Designing a minibinder against a restriction endonuclease subunit S

An arginine, with a long hydrocarbon stem and a positively charged tip, projects from a helix beside a strip of mostly nonpolar side chains. This is the binding site on our target, restriction endonuclease subunit S from Bacteroidales, of which the sequence shown may be one domain. Every structure and outcome here is a computer prediction, not a measurement.

Target: IETVISSQKPNTLIKNCLECNSSTLQESQVAETGTFSVYGATGISGYTETADINGESILIIKDGSSVGIVKFVTGEYSYIGTLNSLIAKDGYCLKYIYFALQRFSFEPYKTGMAIPHIYFKDYGKAKIYCPSLSLQTLIAQKLSLIENKMEVEKRIILCYQLQKSYLLSRMFI

Starting binder: SKEQEELFKELQEFRKDLKNENEKAIAERGLKIVRKLMGEDLPDDQAIEILQLLIAYLKKAFN

Predicted starting complex, target first:
Amino acid sequence: IETVISSQKPNTLIKNCLECNSSTLQESQVAETGTFSVYGATGISGYTETADINGESILIIKDGSSVGIVKFVTGEYSYIGTLNSLIAKDGYCLKYIYFALQRFSFEPYKTGMAIPHIYFKDYGKAKIYCPSLSLQTLIAQKLSLIENKMEVEKRIILCYQLQKSYLLSRMFI
Amino acid sequence: SKEQEELFKELQEFRKDLKNENEKAIAERGLKIVRKLMGEDLPDDQAIEILQLLIAYLKKAFN
């Protein structure tokens, strides 16, 4: 549908707008409780007493069946070694890049037969569209309003599903 | 607010357009939503780019 309306060229290498960081933390090394959250591929995997990051970053899955899925995270936290942390370089809005990466296809950069992998050294050579910083910031603000509404809806739906499952479990002994 | 409620109602209809793969409705309602978000003066090429970001987000958020 949008193939007829392609008027903006990708103009910015991903490696020129993002820095990529790694972690060696394994899920077996995180605790059930602690001071700082540890993010993994499916959400919070546990807790630690050290935070590898203080601030915003994009956590991207680099190993496994879900490579290329991104999550925008802020605060103080750590992450499992199957993820990379991406931080915006000066002149770029990280939240805008987060939305741009959700449109970006990582398929050409996948390697590995049994377990897929992607590497920043490879996909960092691809381009995305980055308008002026002021427009990046405005787009991020407006899309975040929609994101916030959708996340509230998801939380409400989850609560109803948990309530329904509880009630059904009591009906079936 | 009343304006936010109307925008989110339009967004729900837009999500139905995406599910049904209704290309005409996606373009027409999608651009209307983007212009309500970003302003009516936004150049067409930028509005289309933002629409594609919105579409990508909505498809991934609710797969």

The binder has 63 residues in three helices. Helix 3 runs past that arginine, the target's R103, and over the target's I139, L143 and I146. Helix 2 meets the target around K142, and helix 1 lies near the target's K149, M150 and E153. Each step alters the current lead, meaning the best design so far, and is compared with it. Changes always refer to binder residues.

1. What does F8→Q do in helix 1? It is predicted to be harmful. The phenylalanine rests against the target's K149, whereas glutamine only grazes it, and the binder's L53 also loses touch with the target's A100. A lysine's stem is nonpolar and probably suits a flat ring better than an amide. The starting design remains the current lead.

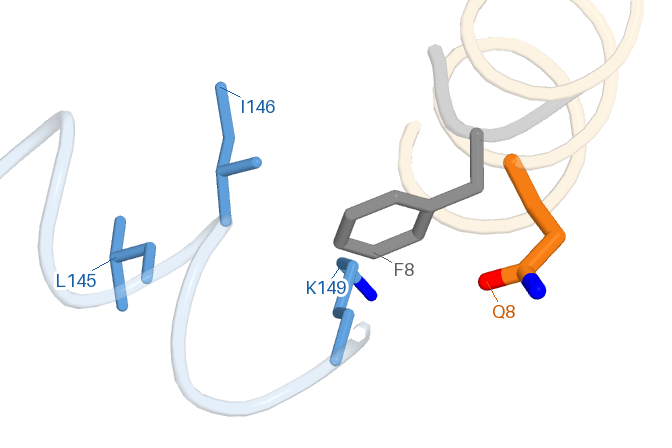
F8→Q near the target's L145, I146 and K149, with the old side chain gray, the new one orange and target residues blue. These views use one predicted model apiece and draw its polar contacts as dashes; the text goes by what most predictions agree on, which may be fewer bonds.

2. How does the binder fare with L37→V in helix 2 and L53→A in helix 3? The pair is predicted to be very harmful and is dropped. L37 lies against the target's K142 and I146, and L53 against the target's A100, R103 and L143. With both shortened, no reliable binding arrangement emerges. Lost nonpolar filling is a likely cause, though the blame cannot be divided.

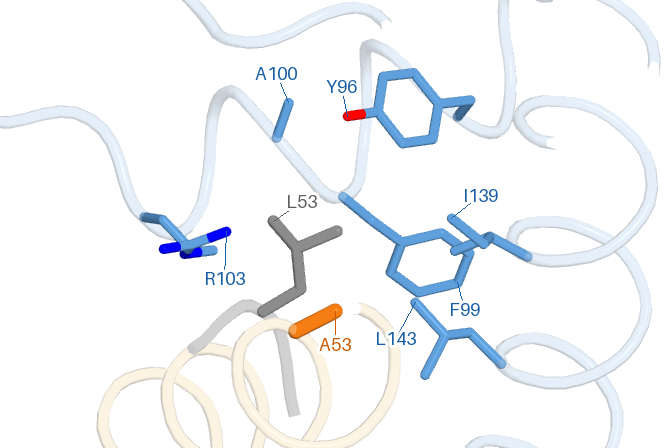
L53→A among the target's F99, A100, R103 and L143.

3. What comes of A56→V in helix 3? This change is predicted to do serious harm. Alanine touches the target's R103, and valine reaches the target's Q102 as well, but the binder's D45 and L53 part from the target's Q8 and A100, respectively. The binder's E23 also nears the target's like-charged E2. Extra bulk may shift the helix, so alanine stays.

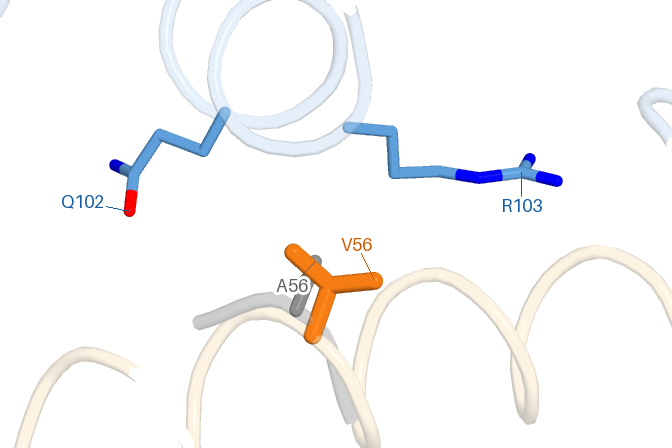
A56→V beside the target's Q102 and R103.

4. What about E49→L with A61→Y, both in helix 3? Together they are predicted to be helpful. Leucine gives up glutamate's salt bridge to the target's R103 but still lies against the target's Q8 and Y129. Where alanine merely brushes the target's K154, tyrosine leans on the target's M150 and hydrogen-bonds to its E151. The binder's Y57 and L58 also reach that methionine. Better nonpolar coverage may explain the gain, though neither change can be credited separately. Both enter the current lead.

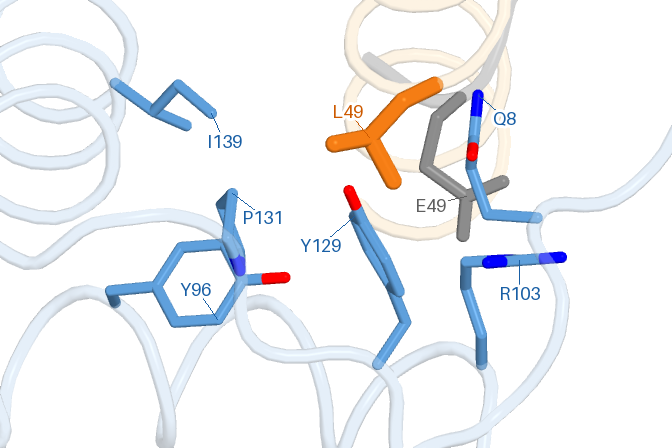
E49→L near the target's Q8, R103, Y129 and I139.

5. How do E28→Y in helix 2 and Y57→F in helix 3 compare with this new lead? They are predicted to be harmless, with no real gain, and are not kept. Position 28 has no lasting target contact either way. At 57, phenylalanine still meets the target's F99 and E147, trading the target's M150 for its I146. The ring may matter more than the hydroxyl.

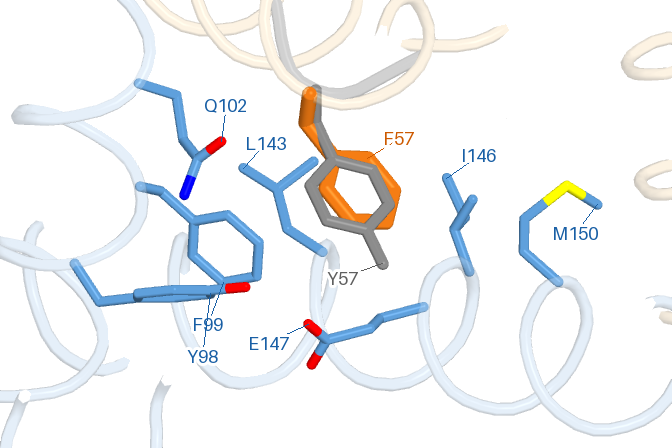
Y57→F among the target's F99, I146, E147 and M150.

6. What follows from R15→D in helix 1 plus A56→K in helix 3? The prediction is severe harm, and both are discarded. R15 rests on the target's M150 and forms a salt bridge with its E153, while A56 sits against the target's Q102 and R103. The variant has no dependable placement on the target. Each change could bring like charges together, so either or both may be responsible.

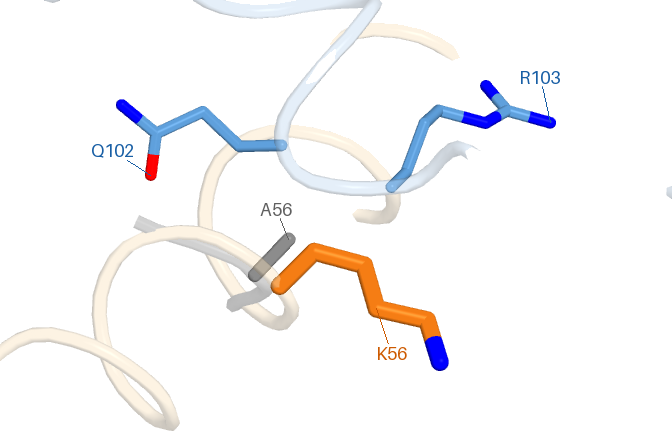
A56→K next to the target's Q102 and R103.

7. What is the effect of N22→D, in the loop after helix 1? It is predicted to be harmful and is set aside. Neither side chain holds a contact with the target. Elsewhere, the binder's F8 gains the target's M150 and E153, while the binder's R15 loses its salt bridge and its Y57 and L58 leave that methionine. The contacts do not show why a loop change would cause this.

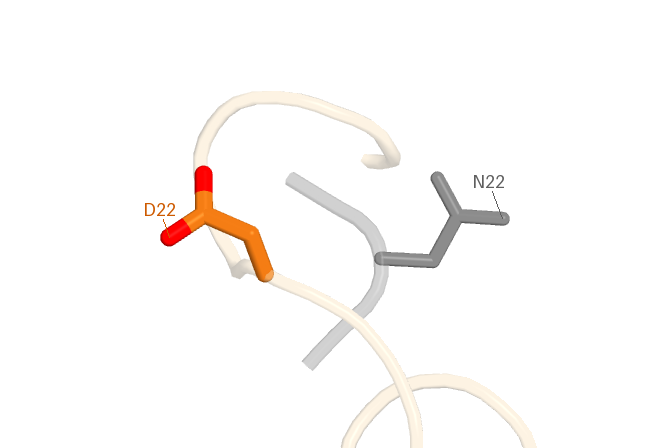
N22→D, with the old binder laid onto the new pose and no target residue near enough to draw.

8. What does D45→E do near the start of helix 3? The predicted effect is harmless but no better, so aspartate stays. In the current lead, D45 only skims the target's Q8. The longer glutamate hydrogen-bonds to the target's S7 and gains a backbone hydrogen bond with that Q8. Such bonds may add little because they replace bonds to water.

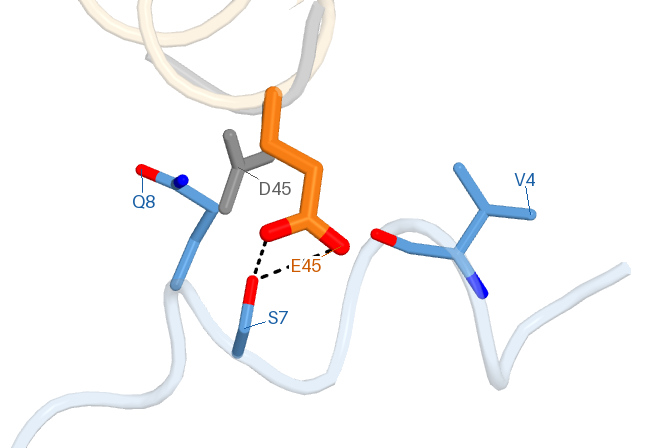
D45→E by the target's V4, S7 and Q8.

9. How does F8→K fare in helix 1? It is predicted to be very harmful and is rejected. The ring's contact with the target's K149 disappears, and lysine hardly reaches the target's E153. The binder's K60 and Y61 also lose hydrogen bonds to the target's Y98 and E151, though they find other contacts. As with glutamine, a polar side chain seems a poor substitute for the ring, and charge repulsion may add to the cost.

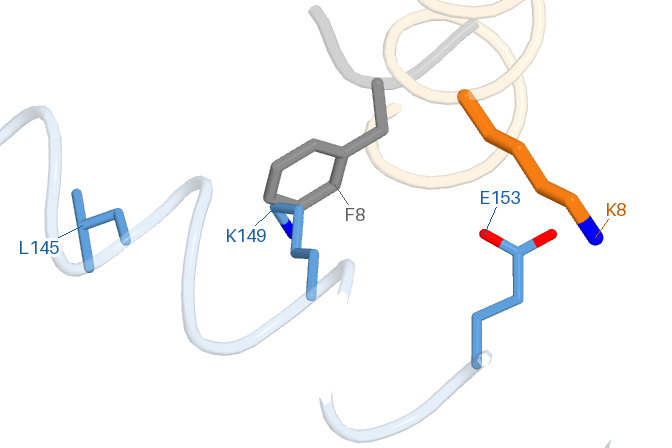
F8→K near the target's L145, K149 and E153.

10. And R15→Y, in the same helix? Here the prediction is a large harmful effect, so arginine stays. Tyrosine keeps neither the contact with the target's M150 nor the salt bridge to its E153, and finds no stable partner. Since this change comes alone, it suggests that arginine's flexible reach and positive charge suit the spot. The aspartate in step 6 lacks both too.

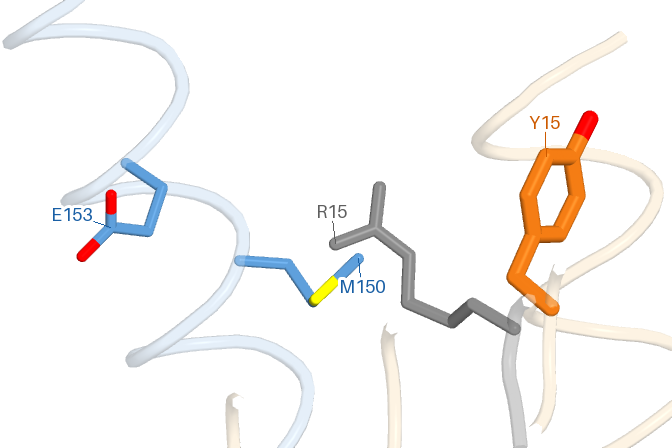
R15→Y facing the target's M150 and E153.

11. What happens with L58→F in helix 3? Predicted to be harmful, it is not carried forward. Leucine touches the target's M150, and phenylalanine adds the target's I146. However, the binder's R15, L37 and L54 lose contact with the target's M150, K142 and L143, respectively. The larger ring probably gains its contact by displacing well-placed neighbors.

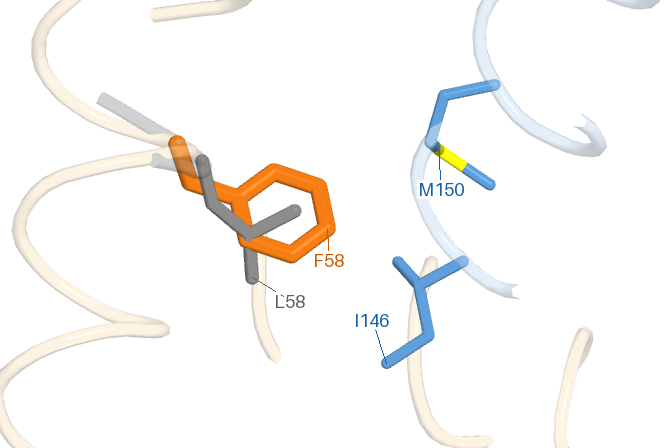
L58→F against the target's I146 and M150.

12. What does A56→Y bring to helix 3? It is predicted to be harmful, and alanine is retained. Tyrosine meets the same target residues, Q102 and R103, while the binder's Y57 gains a hydrogen bond to the target's E147 and leaves its M150. Every larger residue tried at 56 appears in a poorer design, suggesting limited room, although the penalty does not simply track size.

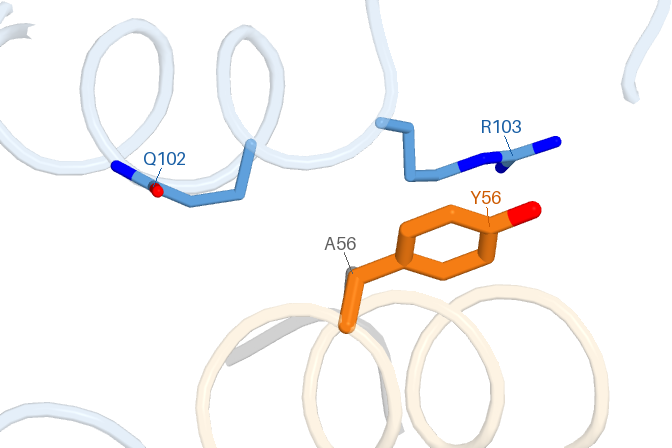
A56→Y alongside the target's Q102 and R103.

13. How do L37→I in helix 2 and L49→Q in helix 3 work together? The combination is predicted to be highly harmful and is dropped. Isoleucine keeps the target's K142 but misses its I146. Glutamine stays against the target's Y129 and swaps packing on the target's Q8 for a hydrogen bond to its backbone. Both changes appear to sacrifice nonpolar fit, but their effects cannot be separated.

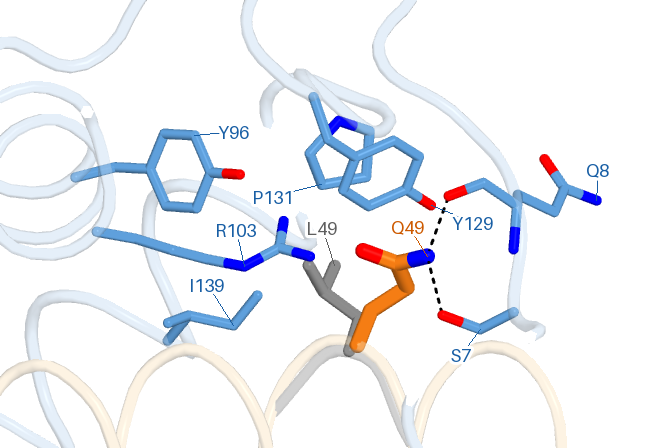
L49→Q near the target's Q8, R103 and Y129.

14. What about E28→S in helix 2? This is predicted to be harmless, without improving on the current lead, and is left out. Neither residue engages the target consistently. The binder's M38 and Y57 slip off the target's I139 and M150 at no evident cost. Together with step 5, this suggests that position 28 is tolerant.

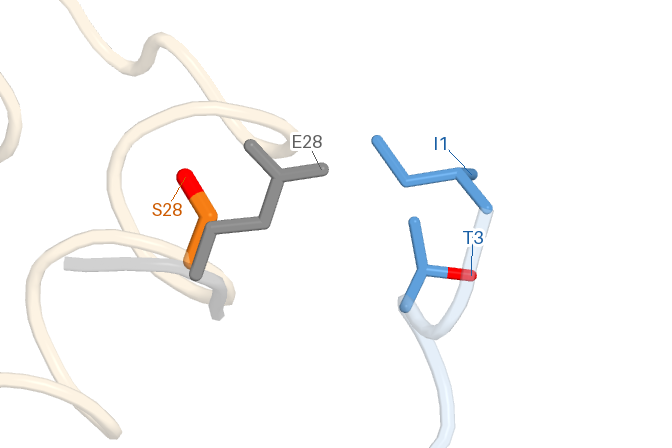
E28→S with the target's I1 and T3.

15. What results from I50→N and Q52→S in helix 3? Considerable harm is predicted, and neither is kept. Asparagine still touches the target's I139, but puts a polar amide against a nonpolar surface. Serine preserves the hydrogen bond to the target's R103 while losing glutamine's packing against that arginine and the target's I5. Either mismatch could account for the result.

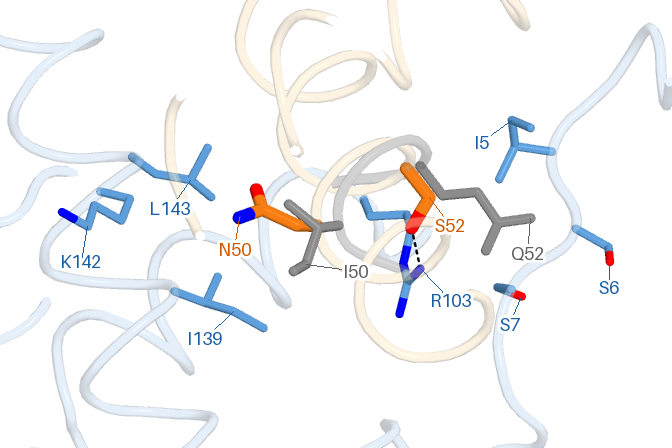
Q52→S and I50→N near the target's I5, R103 and I139.

16. How does I33→V in helix 2 turn out? It is predicted to be helpful and joins the current lead. Neither side chain has a persistent target contact, and the binder's Y57 even loses the target's M150, so the contacts do not explain the gain. Removing one carbon might let the binder's own helices settle differently, but that is conjecture.

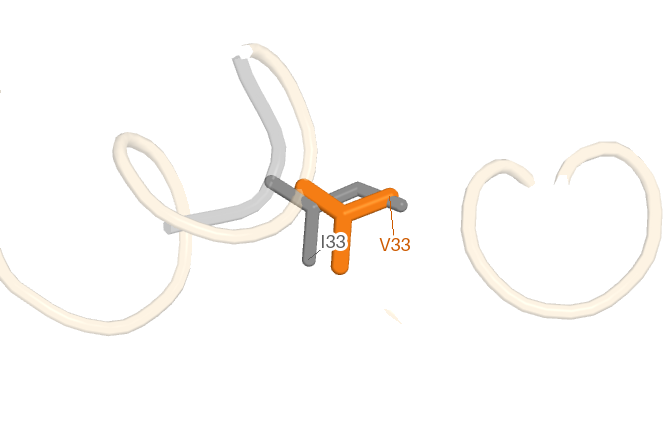
I33→V, with no target residue close enough to show.

17. What does L37→K do in helix 2? The change is predicted to be severely harmful, so leucine stays. Leucine lies against the target's K142 and I146, whereas the lysine variant has no credible bound position. A positive charge probably suits neither neighbor. The valine and isoleucine results, though each involves another change, also fit a need for leucine's nonpolar reach.

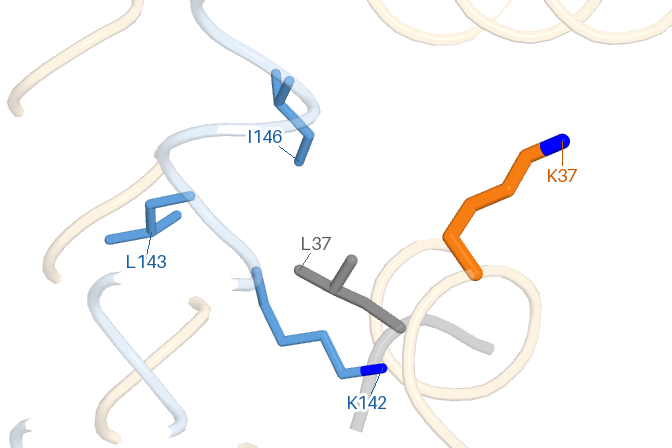
L37→K near the target's K142, L143 and I146.

18. How does the loop change N22→D fare now that the current lead carries V33? This time it is predicted to be harmless, though not a gain, and asparagine stays. Position 22 again makes no lasting target contact, while the binder's I48 picks up the target's V4. The contrast with step 7 may reflect the altered background or variability in the predictions.

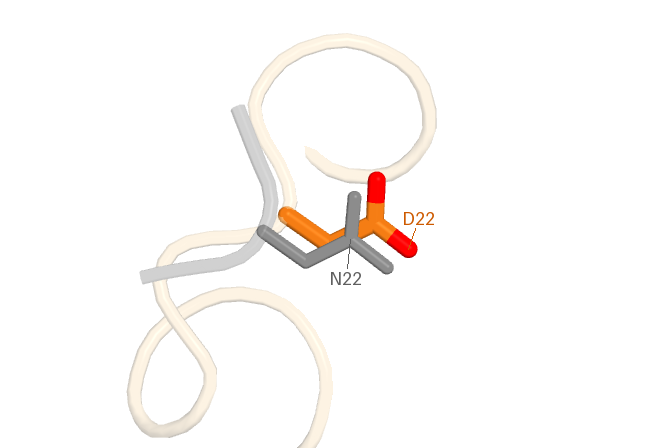
N22→D in the binder's loop, with no target residue within drawing range.

19. What comes of K16→R in helix 1? The prediction is a harmless swap with no advantage, and it is not adopted. Neither side chain settles on the target, and both are long and positive, so the interface probably sees little difference.

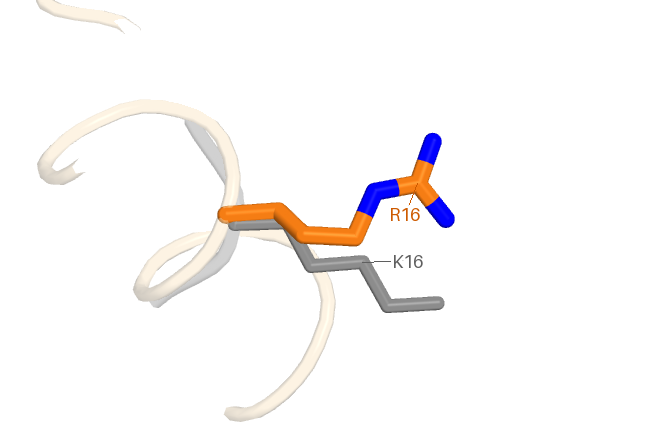
K16→R, with no target residue nearby to draw.

The best design overall is the one from step 16, carrying E49→L, A61→Y and I33→V. It is predicted to bind better than the start, with a confidently modelled interface.

Final binder: SKEQEELFKELQEFRKDLKNENEKAIAERGLKVVRKLMGEDLPDDQAILILQLLIAYLKKYFN

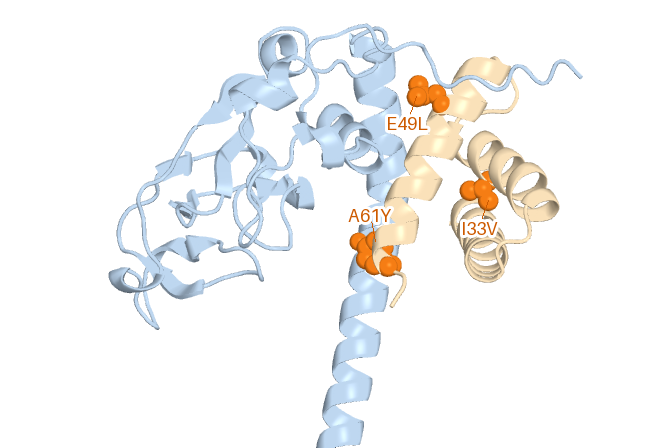
The whole final complex, with the target pale blue, the binder pale orange and side chains that differ from the start as orange spheres.

What does this target want from a binder? The predictions favor a largely nonpolar face on helix 3, with the binder's I50, L53 and L54 covering the target's I139, A100, L143 and I146, supported by L37 from helix 2. Near the target's R103, they favor a small residue at binder position 56 and appear to suit glutamine at 52. Leucine at 49, against the target's Y129, and tyrosine at 61, reaching the target's M150 and E151, are favored as a pair. Position 57 accepts either aromatic ring tried, while 58 prefers leucine to phenylalanine. On helix 1, the predictions favor phenylalanine at 8 against the target's K149 and arginine at 15 beside the target's M150 and E153. Away from the interface, they prefer valine at 33 and tolerate the changes tried at 16 and 28.

They argue against polar or charged residues at binder positions 8 and 37, against replacing the arginine at 15, and against added bulk at 56 or 58. Nor do they reward a new contact for its own sake: the designs they favor keep the existing nonpolar fit largely intact.